The surface this nanobody covers is mostly loop, with a few helical residues. It belongs to RutF, a Micromonospora NADH-FMN oxidoreductase of the flavin reductase (DIM6/NTAB) family, and the sequence shown may be just one domain. All structures and effects here come from computed assessments of the interface, not from experiment.

Target: MNEPPPAPASHQPLRPLWVCRIDAYPWPCADARLHLTAEFRGRTLALTLFLATHYVEALGDLHTIDPELGAPPDSRVLYERFLGWVPVRRHE

Starting nanobody: QVQLQESGGGLVQPGGSLRLSCAASGRTLSNWLRSWFRQAPGKEREFVAVALSSDAQTFYADSVQGRFTVSRDDAKNTVYLQMNSLKPEDTAVYYCAILRFYDDDDKDGYWGQGTQVTVSA

In silico complex, binder last:
């Protein structure tokens, strides 16, 4: 009788800070990006929509953080963090 | 340029309490997060608690919400974790960390070496 292996730990974001729960880097961290790329293989539009939803949540959450930490990143910097690493389809 | 030393770990019975301290030496990084993570044997490290820049904002893992309290004393460059109602599941090495919130240039931040907390009958 084989028990299924335990699910691998996931690199999920800690809201409202949006750091990785495992490695503490800004989410999506390097490992999260690798896992999401594998999970969404062949489905780049779905990955983009998933990350866009998280981007909108992060934009709202980071504006609730104590301003003594400095201003949150502007929306363009945050967009590049969440979406800028996703391959885009070439137009030719 | 910043060194962290945890203290206050030990052996405690279920339902007991411990208070962890993390003293930082070197320059004060007042705009950085003060946080606690833990790692049980054979498991990945996991987030426990964070205190942002003052006592005004704190956040906790669901598993410790209501039992643990993080606080910081910036005059002493020290962060604390008060742990109440301890359970065997809280057994782990506890690490403090001073992490950068908005910038990943320093990928590792500053971490202590850990203090063991063991909760057993």
């Amino acid at each position: 009788m084989n028990e299924p292996p335990p699910a691998p730990a996931s690199h999920q974001p800690l809201r409202p800070l949006w750091v990785c729960r495992i490695d503490a880097y800004p989410w999506p961290c390097a490992d999260a990006r690798l896992h999401l790329t594998a999970e969404f293989r062949g489905r780049t539009l779905a990955l983009t929509l998933f990350l866009a939803t998280h981007y909108v949540e992060a934009l709202g959450d980071l504006h609730t953080i104590d301003p003594e930490l400095g201003a949150p990143p502007d929306s363009r910097v945050l967009y590049e963090r969440f979406l800028g690493w996703v391959p885009v389809r070439r137009h030719e | 340029q910043v060194q962290l030393q945890e203290s206050g770990g030990g052996l405690v019975q279920p339902g007991g309490s411990l208070r962890l301290s993390c003293a930082a030496s070197g320059r004060t990084l007042s705009n950085w997060l003060r946080s606690w993570f833990r790692q049980a044997p054979g498991k990945e490290r996991e987030f426990v608690a964070v205190a942002l820049s003052s006592d005004a904002q704190t956040f906790y893992a669901d598993s410790v919400q209501g039992r643990f309290t993080v606080s910081r004393d910036d005059a002493k460059n020290t962060v604390y974790l008060q742990m109440n109602s301890l359970k065997p599941e809280d057994t782990a090495v506890y690490y403090c960390a001073i992490l950068r919130f908005y910038d990943d240039d320093d990928k590792d931040g500053y971490w202590g070496q850990g203090t063991q907390v063991t909760v057993s009958a």

Numbering runs sequentially along each chain and follows no antibody scheme. Mutations are always in the binder, and each mutant is built from and compared with the incumbent, the best design so far.

Binder Asn31, in CDR1, grazes target Glu68 and Leu69, while Phe101, in CDR3, rests on target Leu17, Leu62, Ile65 and Leu69. Assume glycine in place of Asn31 and isoleucine in place of Phe101. Is binding predicted to drop?

Result: No, it is predicted to rise, and this mutant becomes the incumbent. Gly31 still grazes the same residues, and Ile101 meets target Leu17 and Val19. Binder Leu33 gains target Leu17, Ser53 gains Glu68, and Phe59 loses Leu17. A smaller hydrophobe may let the loops settle better, though either mutation could be responsible.

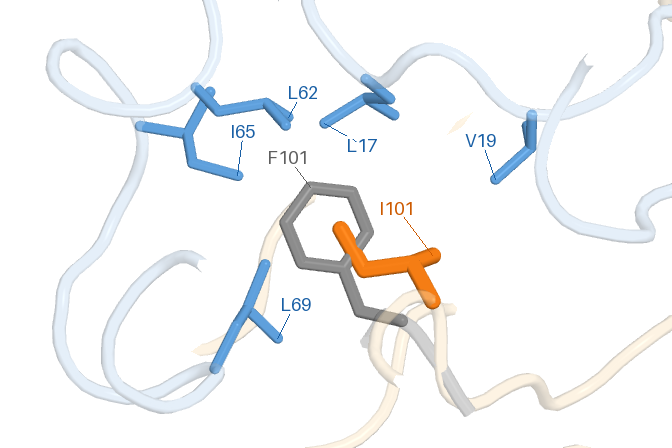
Isoleucine in place of Phe101 near target Leu17, Val19, Leu62, Ile65 and Leu69, with the old side chain gray, the new one orange and the target blue. These views use one predicted model apiece and draw its polar contacts as dashes; the text goes by what most predictions agree on, which may be fewer bonds.

Ser53, in CDR2, touches target Glu68, and Tyr102, in CDR3, spreads over Leu62, Ile65 and Leu69 through Pro73. True or false: glutamine in place of Ser53 with isoleucine in place of Tyr102 strengthens predicted binding.

Result: False; predicted binding gets far weaker, and the mutant cannot be placed reliably. Isoleucine probably cannot cover the proline-rich patch as a flat ring does, though Gln53 may contribute.

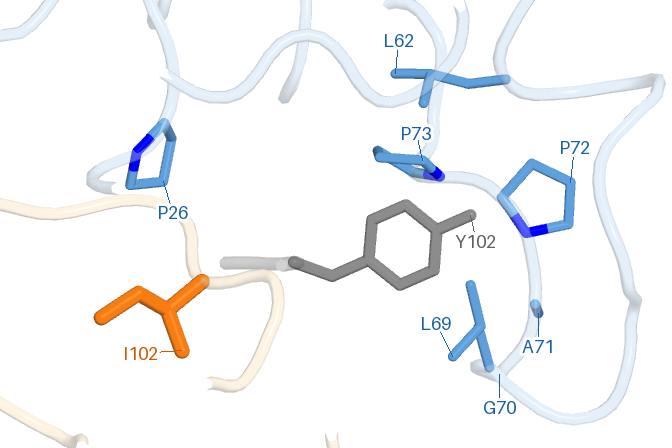
Isoleucine in place of Tyr102, near target Leu62, Leu69, Pro72 and Pro73.

In CDR2, Val50 contacts target Leu17 and Phe59 contacts Pro16. Briefly: what do arginine in place of Val50 and leucine in place of Phe59 do to predicted binding?

Result: They impair it severely, leaving no trustworthy complex. A charge beside a leucine and the loss of a ring against proline are both plausible costs.

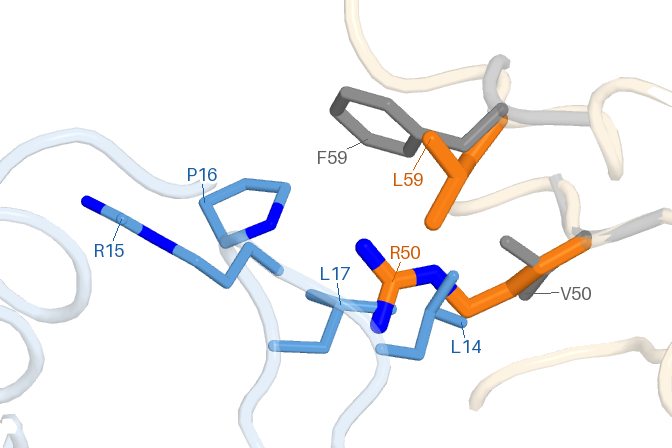
Arginine in place of Val50 and leucine in place of Phe59, laid onto the earlier design's pose near target Pro16 and Leu17.

Take the same valine on target Leu17 and phenylalanine on Pro16. Which way does predicted affinity move with isoleucine in place of Val50 and tryptophan in place of Phe59?

Result: It stays about level, so the incumbent stands. Ile50 keeps Leu17, Trp59 covers Pro16 and Leu17, and binder Gln57 gains hydrogen bonds to the target backbone at Thr64 and Asp66. Keeping a branched hydrophobe and a ring seems sufficient; the extra contacts bring no evident benefit.

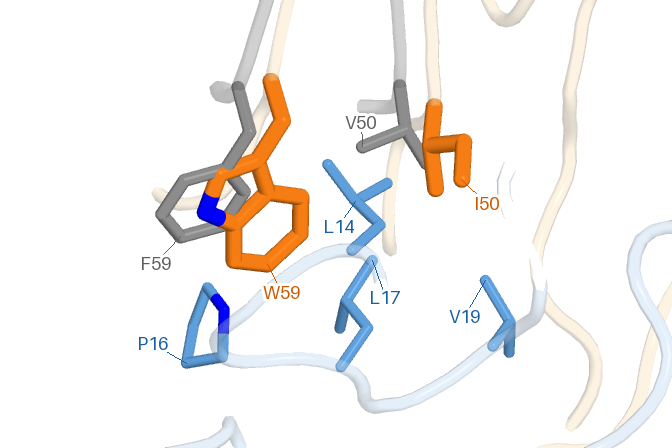
Isoleucine in place of Val50 and tryptophan in place of Phe59, near target Pro16 and Leu17.

Asp55, in CDR2, lies near the like-charged target Asp66, and Leu99, in CDR3, sits against Ala24. Before we order glutamate in place of Asp55 with tyrosine in place of Leu99, is the pair predicted to hurt binding?

Result: Yes, predicted binding suffers, and the binder's position becomes uncertain. Glutamate retains the like charge, and tyrosine may be too bulky beside Ala24.

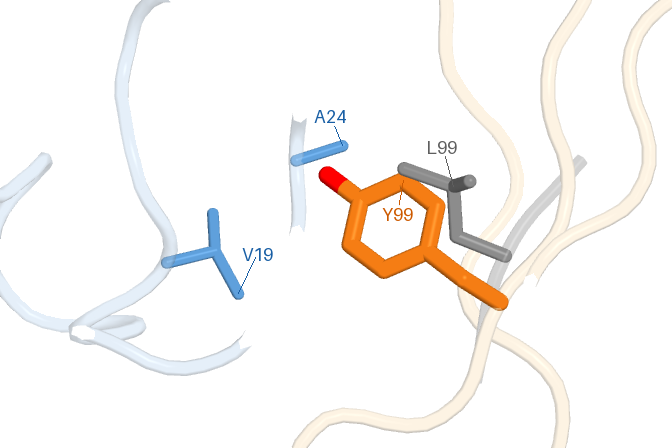
Tyrosine in place of Leu99, near target Val19 and Ala24.

Ser30, in CDR1, hydrogen-bonds to target Glu68, and Asp55 still neighbors Asp66. Could you say whether aspartate in place of Ser30 with histidine in place of Asp55 is favorable for predicted binding?

Result: It is predicted to be neutral and is not kept. Asp30 has no lasting target contact, while His55 touches Asp66 and forms a backbone hydrogen bond with it. Relieving one repulsion may offset losing Ser30's bond.

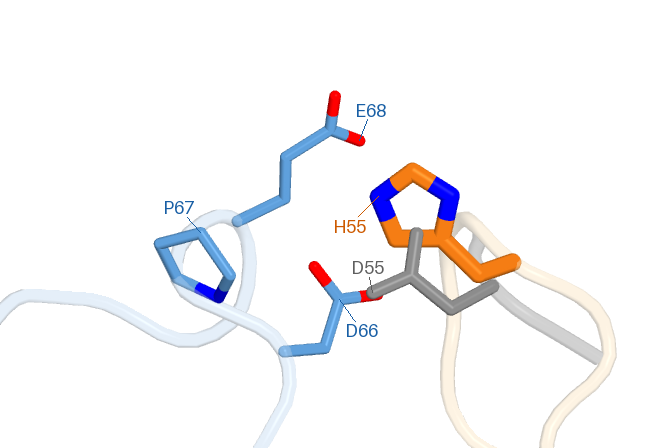
Histidine in place of Asp55, near target Asp66, Pro67 and Glu68.

Ser30 bonds to target Glu68, Val50 touches Leu17, Asp55 lies near Asp66 and Leu99 meets Ala24. Assume aspartate in place of Ser30, methionine in place of Val50, alanine in place of Asp55 and valine in place of Leu99. Is binding predicted to drop?

Result: Yes, it is predicted to drop, with no dependable docking. Asp30 has just been tolerated, which points tentatively to the others, perhaps poorer hydrophobic fit at 50 or 99.

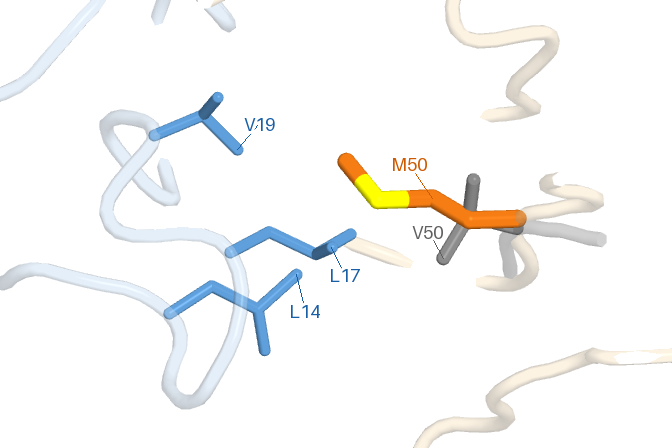
Methionine in place of Val50, near target Leu14, Leu17 and Val19.

Trp32, in CDR1, only brushes target Leu69. True or false: phenylalanine in place of Trp32 strengthens predicted binding.

Result: False; predicted binding is essentially unchanged, and tryptophan stays. Phe32 also brushes Leu69, while binder Ser53 loses its contact with target Glu68. Either ring seems adequate for so light a touch.

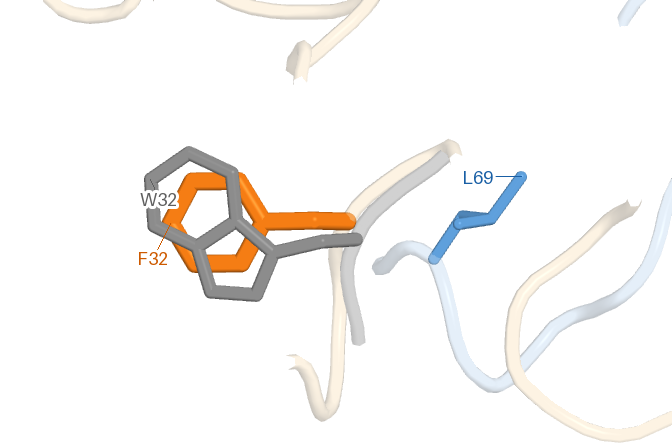
Phenylalanine in place of Trp32, beside target Leu69.

Leu33, in CDR1, contacts target Leu17 and Leu69, Phe59 meets Pro16, Leu99 meets Ala24, and Tyr102 covers the proline-rich patch. Briefly: what is predicted for serine in place of both Leu33 and Phe59, aspartate in place of Leu99 and proline in place of Tyr102?

Result: Predicted binding is badly impaired, and no credible complex emerges. Removing so much nonpolar surface probably undermines several contacts at once.

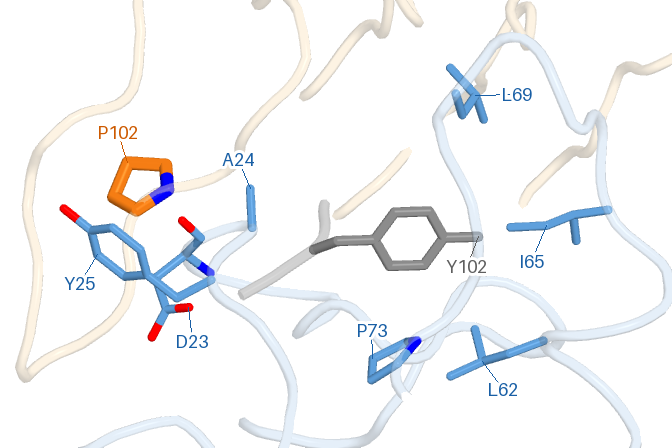
Proline in place of Tyr102, laid onto the earlier design's pose near target Leu62, Ile65, Leu69 and Pro73.

Ser30 and the backbone of Ser54, in CDR2, bond to target Glu68, while Leu99 and Tyr102 hold Ala24 and the proline-rich patch. Where does predicted affinity go with tyrosine in place of Ser30, proline in place of both Ser54 and Leu99, and serine in place of Tyr102?

Result: Sharply downward in the prediction, with the binding arrangement unresolved. Proline lacks a backbone NH and can distort loops, and serine offers little of Tyr102's surface; any of these could matter.

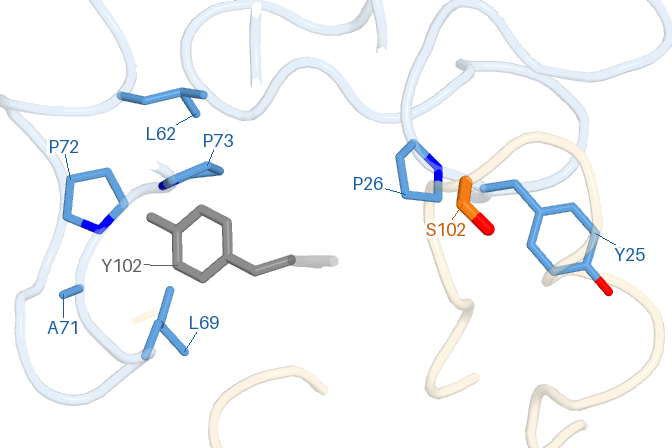
Serine in place of Tyr102, laid onto the earlier design's pose near target Leu69, Ala71, Pro72 and Pro73.

Leu52, in CDR2, lies against target Leu17 and Leu69, and Ser30 bonds to Glu68. Would alanine in place of Ser30 with lysine in place of Leu52 be predicted to hurt binding?

Result: Yes, predicted binding suffers, and placement is unreliable. Ser30's bond has been lost before without net harm, so a charge between two leucines is the likelier cause.

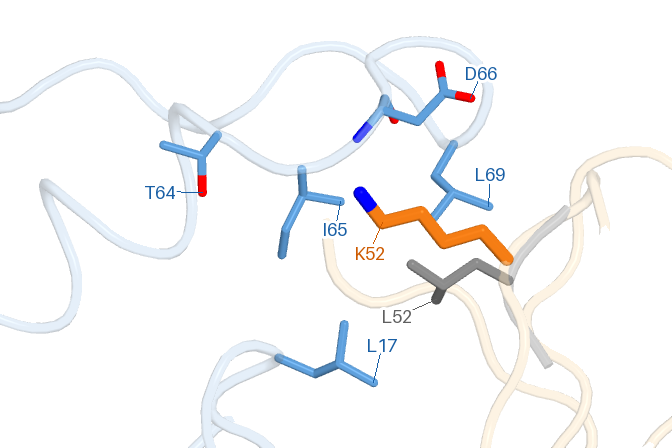
Lysine in place of Leu52, near target Leu17, Ile65, Asp66 and Leu69.

Arg100, in CDR3, makes no persistent target contact. Is asparagine in place of Arg100 a favorable change for predicted binding?

Result: Yes, it is predicted to be favorable, and the mutant becomes the incumbent. Asn100 just grazes target Pro26, while binder Leu33 and Val50 lose Leu17. These contacts do not explain the gain; an effect on loop shape is possible.

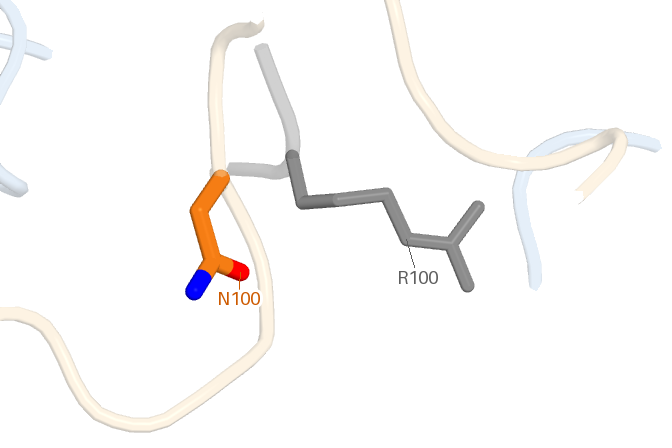
Asparagine in place of Arg100, with no target residue close enough to be drawn.

Asp106, also in CDR3, has no steady partner on the target. Assume proline in place of Asp106. Is binding predicted to drop?

Result: No, it is predicted to stay level, and the mutation is not kept. Pro106 skims target Tyr25, suggesting a peripheral, tolerant position.

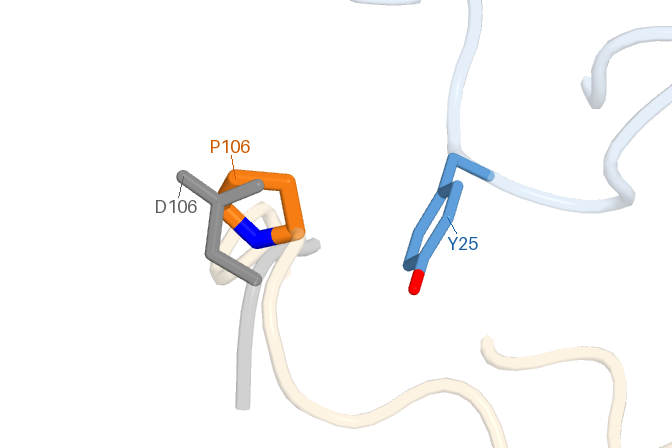
Proline in place of Asp106, beside target Tyr25.

Phe59 rests on target Pro16, and Ile101 on Leu17 and Val19. True or false: glutamine in place of Phe59 with tyrosine in place of Ile101 strengthens predicted binding.

Result: False; predicted binding gets weaker, with no settled arrangement. Position 59 loses its ring, and 101 regains bulk along with a hydroxyl among hydrophobes. Either may cost.

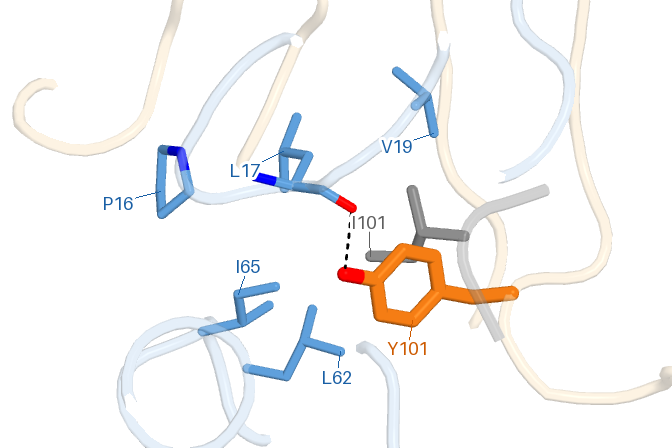
Tyrosine in place of Ile101, near target Leu17, Val19, Leu62 and Ile65.

Leu52 contacts target Leu17 and Leu69, and Leu99 contacts Val19 and Ala24; Asp108 and Gly109, in CDR3, have no stable partners. Briefly: how does predicted binding respond to glutamine in place of Leu52, methionine in place of Leu99, serine in place of Asp108 and valine in place of Gly109?

Result: Predicted binding improves, and the new incumbent carries all four. Gln52 touches target Asp66 and hydrogen-bonds to its backbone, Met99 keeps Ala24, Ser108 meets Pro26, and Val109 meets Ala24 and Tyr25. Binder Arg34 gains a salt bridge to target Glu68, and Leu33 and Val50 recover Leu17 as Ile101 loses it. The added coverage at 108 and 109 may help, but no mutation is isolated.

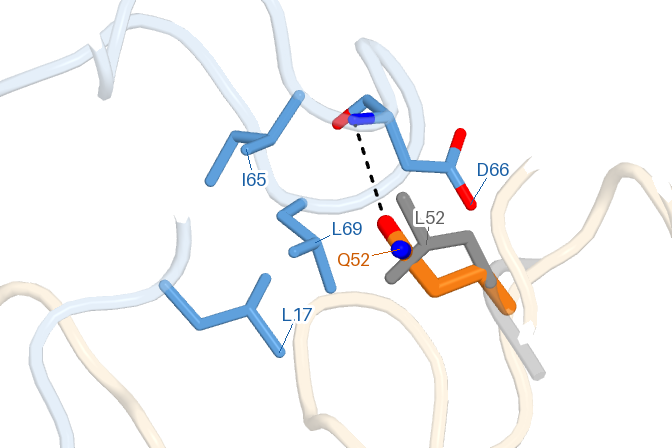
Glutamine in place of Leu52, near target Leu17, Ile65, Asp66 and Leu69.

Binder Leu33 touches target Leu17 and Leu69, while Asp104, in CDR3, contacts target Arg81 and forms a salt bridge with target Arg33. Which way does predicted affinity move with proline in place of Leu33 and threonine in place of Asp104?

Result: Upward in the prediction, and both mutations join the incumbent. Pro33 keeps Leu69, and Thr104 lies against Pro26 and Arg81. Binder Gln52 and Ile101 pick up target Leu17, but both salt bridges and Gln52's contacts with Asp66 disappear. Those polar links seem dispensable, perhaps offset by closer packing or a stiffer CDR1.

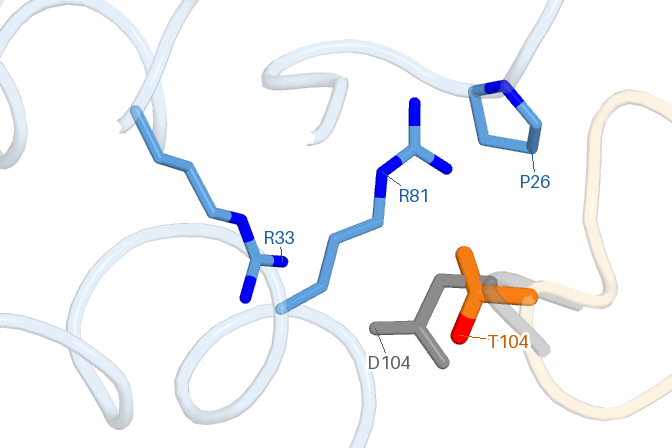
Threonine in place of Asp104, near target Pro26, Arg33 and Arg81.

Gly31 grazes target Glu68 and Leu69. Ile101 touches Leu17, Val19 and Leu69 and makes a backbone hydrogen bond with Arg81; Tyr102 covers Leu69 and Ala71 through Pro73; Thr104 meets Pro26 and Arg81. Would alanine in place of Gly31, valine in place of Ile101, histidine in place of Tyr102 and tryptophan in place of Thr104 hurt predicted binding?

Result: Yes, predicted binding suffers greatly, and the complex cannot be modeled with confidence. Reduced hydrophobic coverage at 101 and 102, or crowding at 104, could explain it.

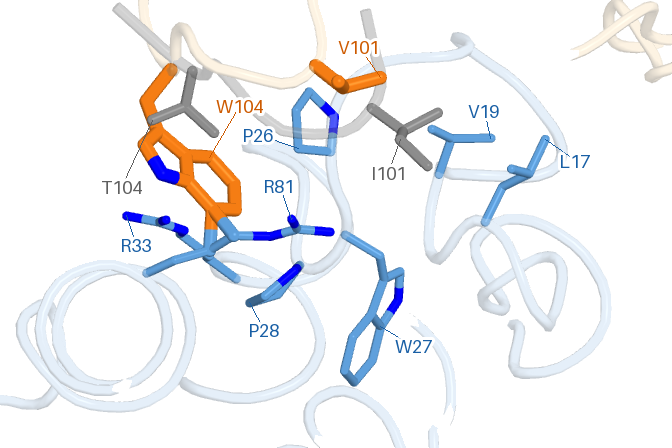
Valine in place of Ile101 and tryptophan in place of Thr104, near target Leu17, Val19, Pro26 and Arg81.

Gln52 now rests on target Leu17, and Asp106 remains unengaged. Is leucine in place of Gln52 with proline in place of Asp106 favorable for predicted binding?

Result: It is predicted to be neutral, so the incumbent stays. Leu52 reaches target Leu17, Ile65 and Asp66, and Pro106 skims Tyr25. Binder Ser53, Gln57 and Phe59 gain contacts, while Met99 loses target Val19 and Ser108 loses Pro26. Since Pro106 was neutral alone, leucine and glutamine appear interchangeable here.

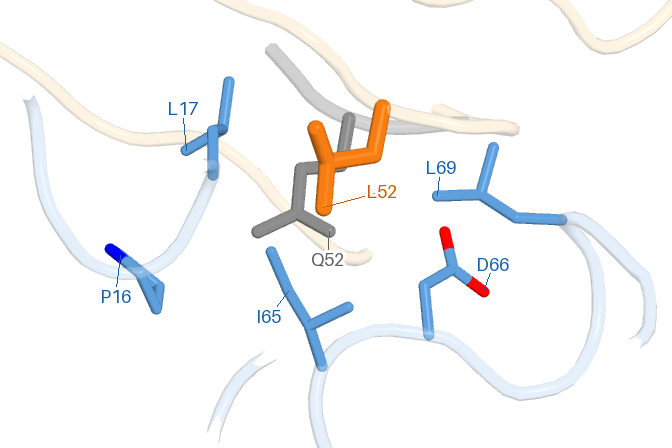
Leucine in place of Gln52, near target Leu17, Ile65 and Asp66.

Gln52 touches target Leu17, and Thr104 touches Pro26 and Arg81. Assume tyrosine in place of Gln52 and isoleucine in place of Thr104. Is binding predicted to drop?

Result: Yes, it is predicted to drop steeply. Tyr52 meets target Pro16, Leu17 and Ile65, and Ile104 keeps threonine's partners. Binder Gln57 gains target Asp66, but Phe59 shifts from Pro16 to Leu14, Ile101 loses Leu69 and Tyr102 loses Ala71. The large ring may displace its neighbors, though Ile104 cannot be excluded.

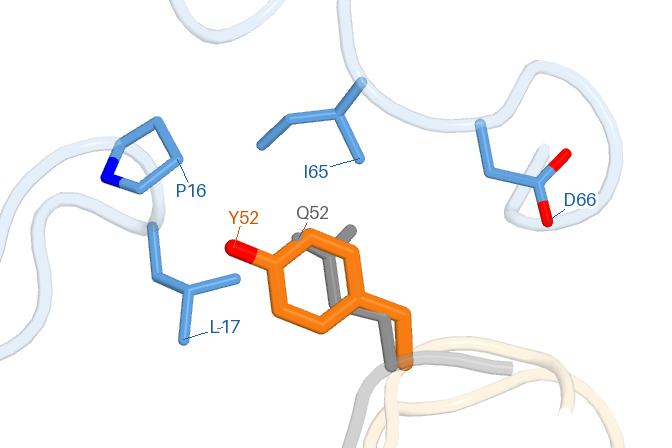
Tyrosine in place of Gln52, near target Pro16, Leu17, Ile65 and Asp66.

The best design overall is the incumbent carrying Gly31, Pro33, Gln52, Met99, Asn100, Ile101, Thr104, Ser108 and Val109. It is predicted to bind far better than the start, with moderate confidence in the modeled interface.

Final nanobody: QVQLQESGGGLVQPGGSLRLSCAASGRTLSGWPRSWFRQAPGKEREFVAVAQSSDAQTFYADSVQGRFTVSRDDAKNTVYLQMNSLKPEDTAVYYCAIMNIYDTDDKSVYWGQGTQVTVSA

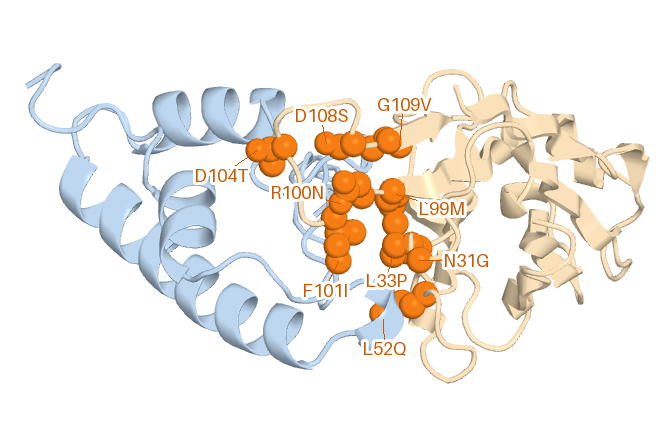
The whole final complex, with the target pale blue, the binder pale orange and side chains that differ from the start as orange spheres.

The predictions favor a largely nonpolar interface led by CDR3. They favor binder Tyr102 over target Leu69 and Ala71 through Pro73, isoleucine at 101 against Leu17, Val19 and Leu69, and methionine or leucine at 99 beside Ala24. Small, uncharged residues suit 104, 108 and 109, along target Ala24 through Pro26, and asparagine is preferred to arginine at 100. In CDR2, they favor valine or isoleucine at 50 and glutamine or leucine at 52 against target Leu17, with an aromatic ring at 59 on Pro16. Binder Trp32 and Pro33 rest on target Leu69, and Ser53 hydrogen-bonds to Asp66. Framework residues Phe37, Glu44, Phe47 and Trp111 cover target Arg21 through Ala24, but are never varied.

The predictions argue against replacing Tyr102, removing the ring at 59, putting charges at 50, 52 or 99, and adding bulky rings at 52, 99, 101 or 104. These warnings rest on combined mutations, so the blame at any one position remains an inference.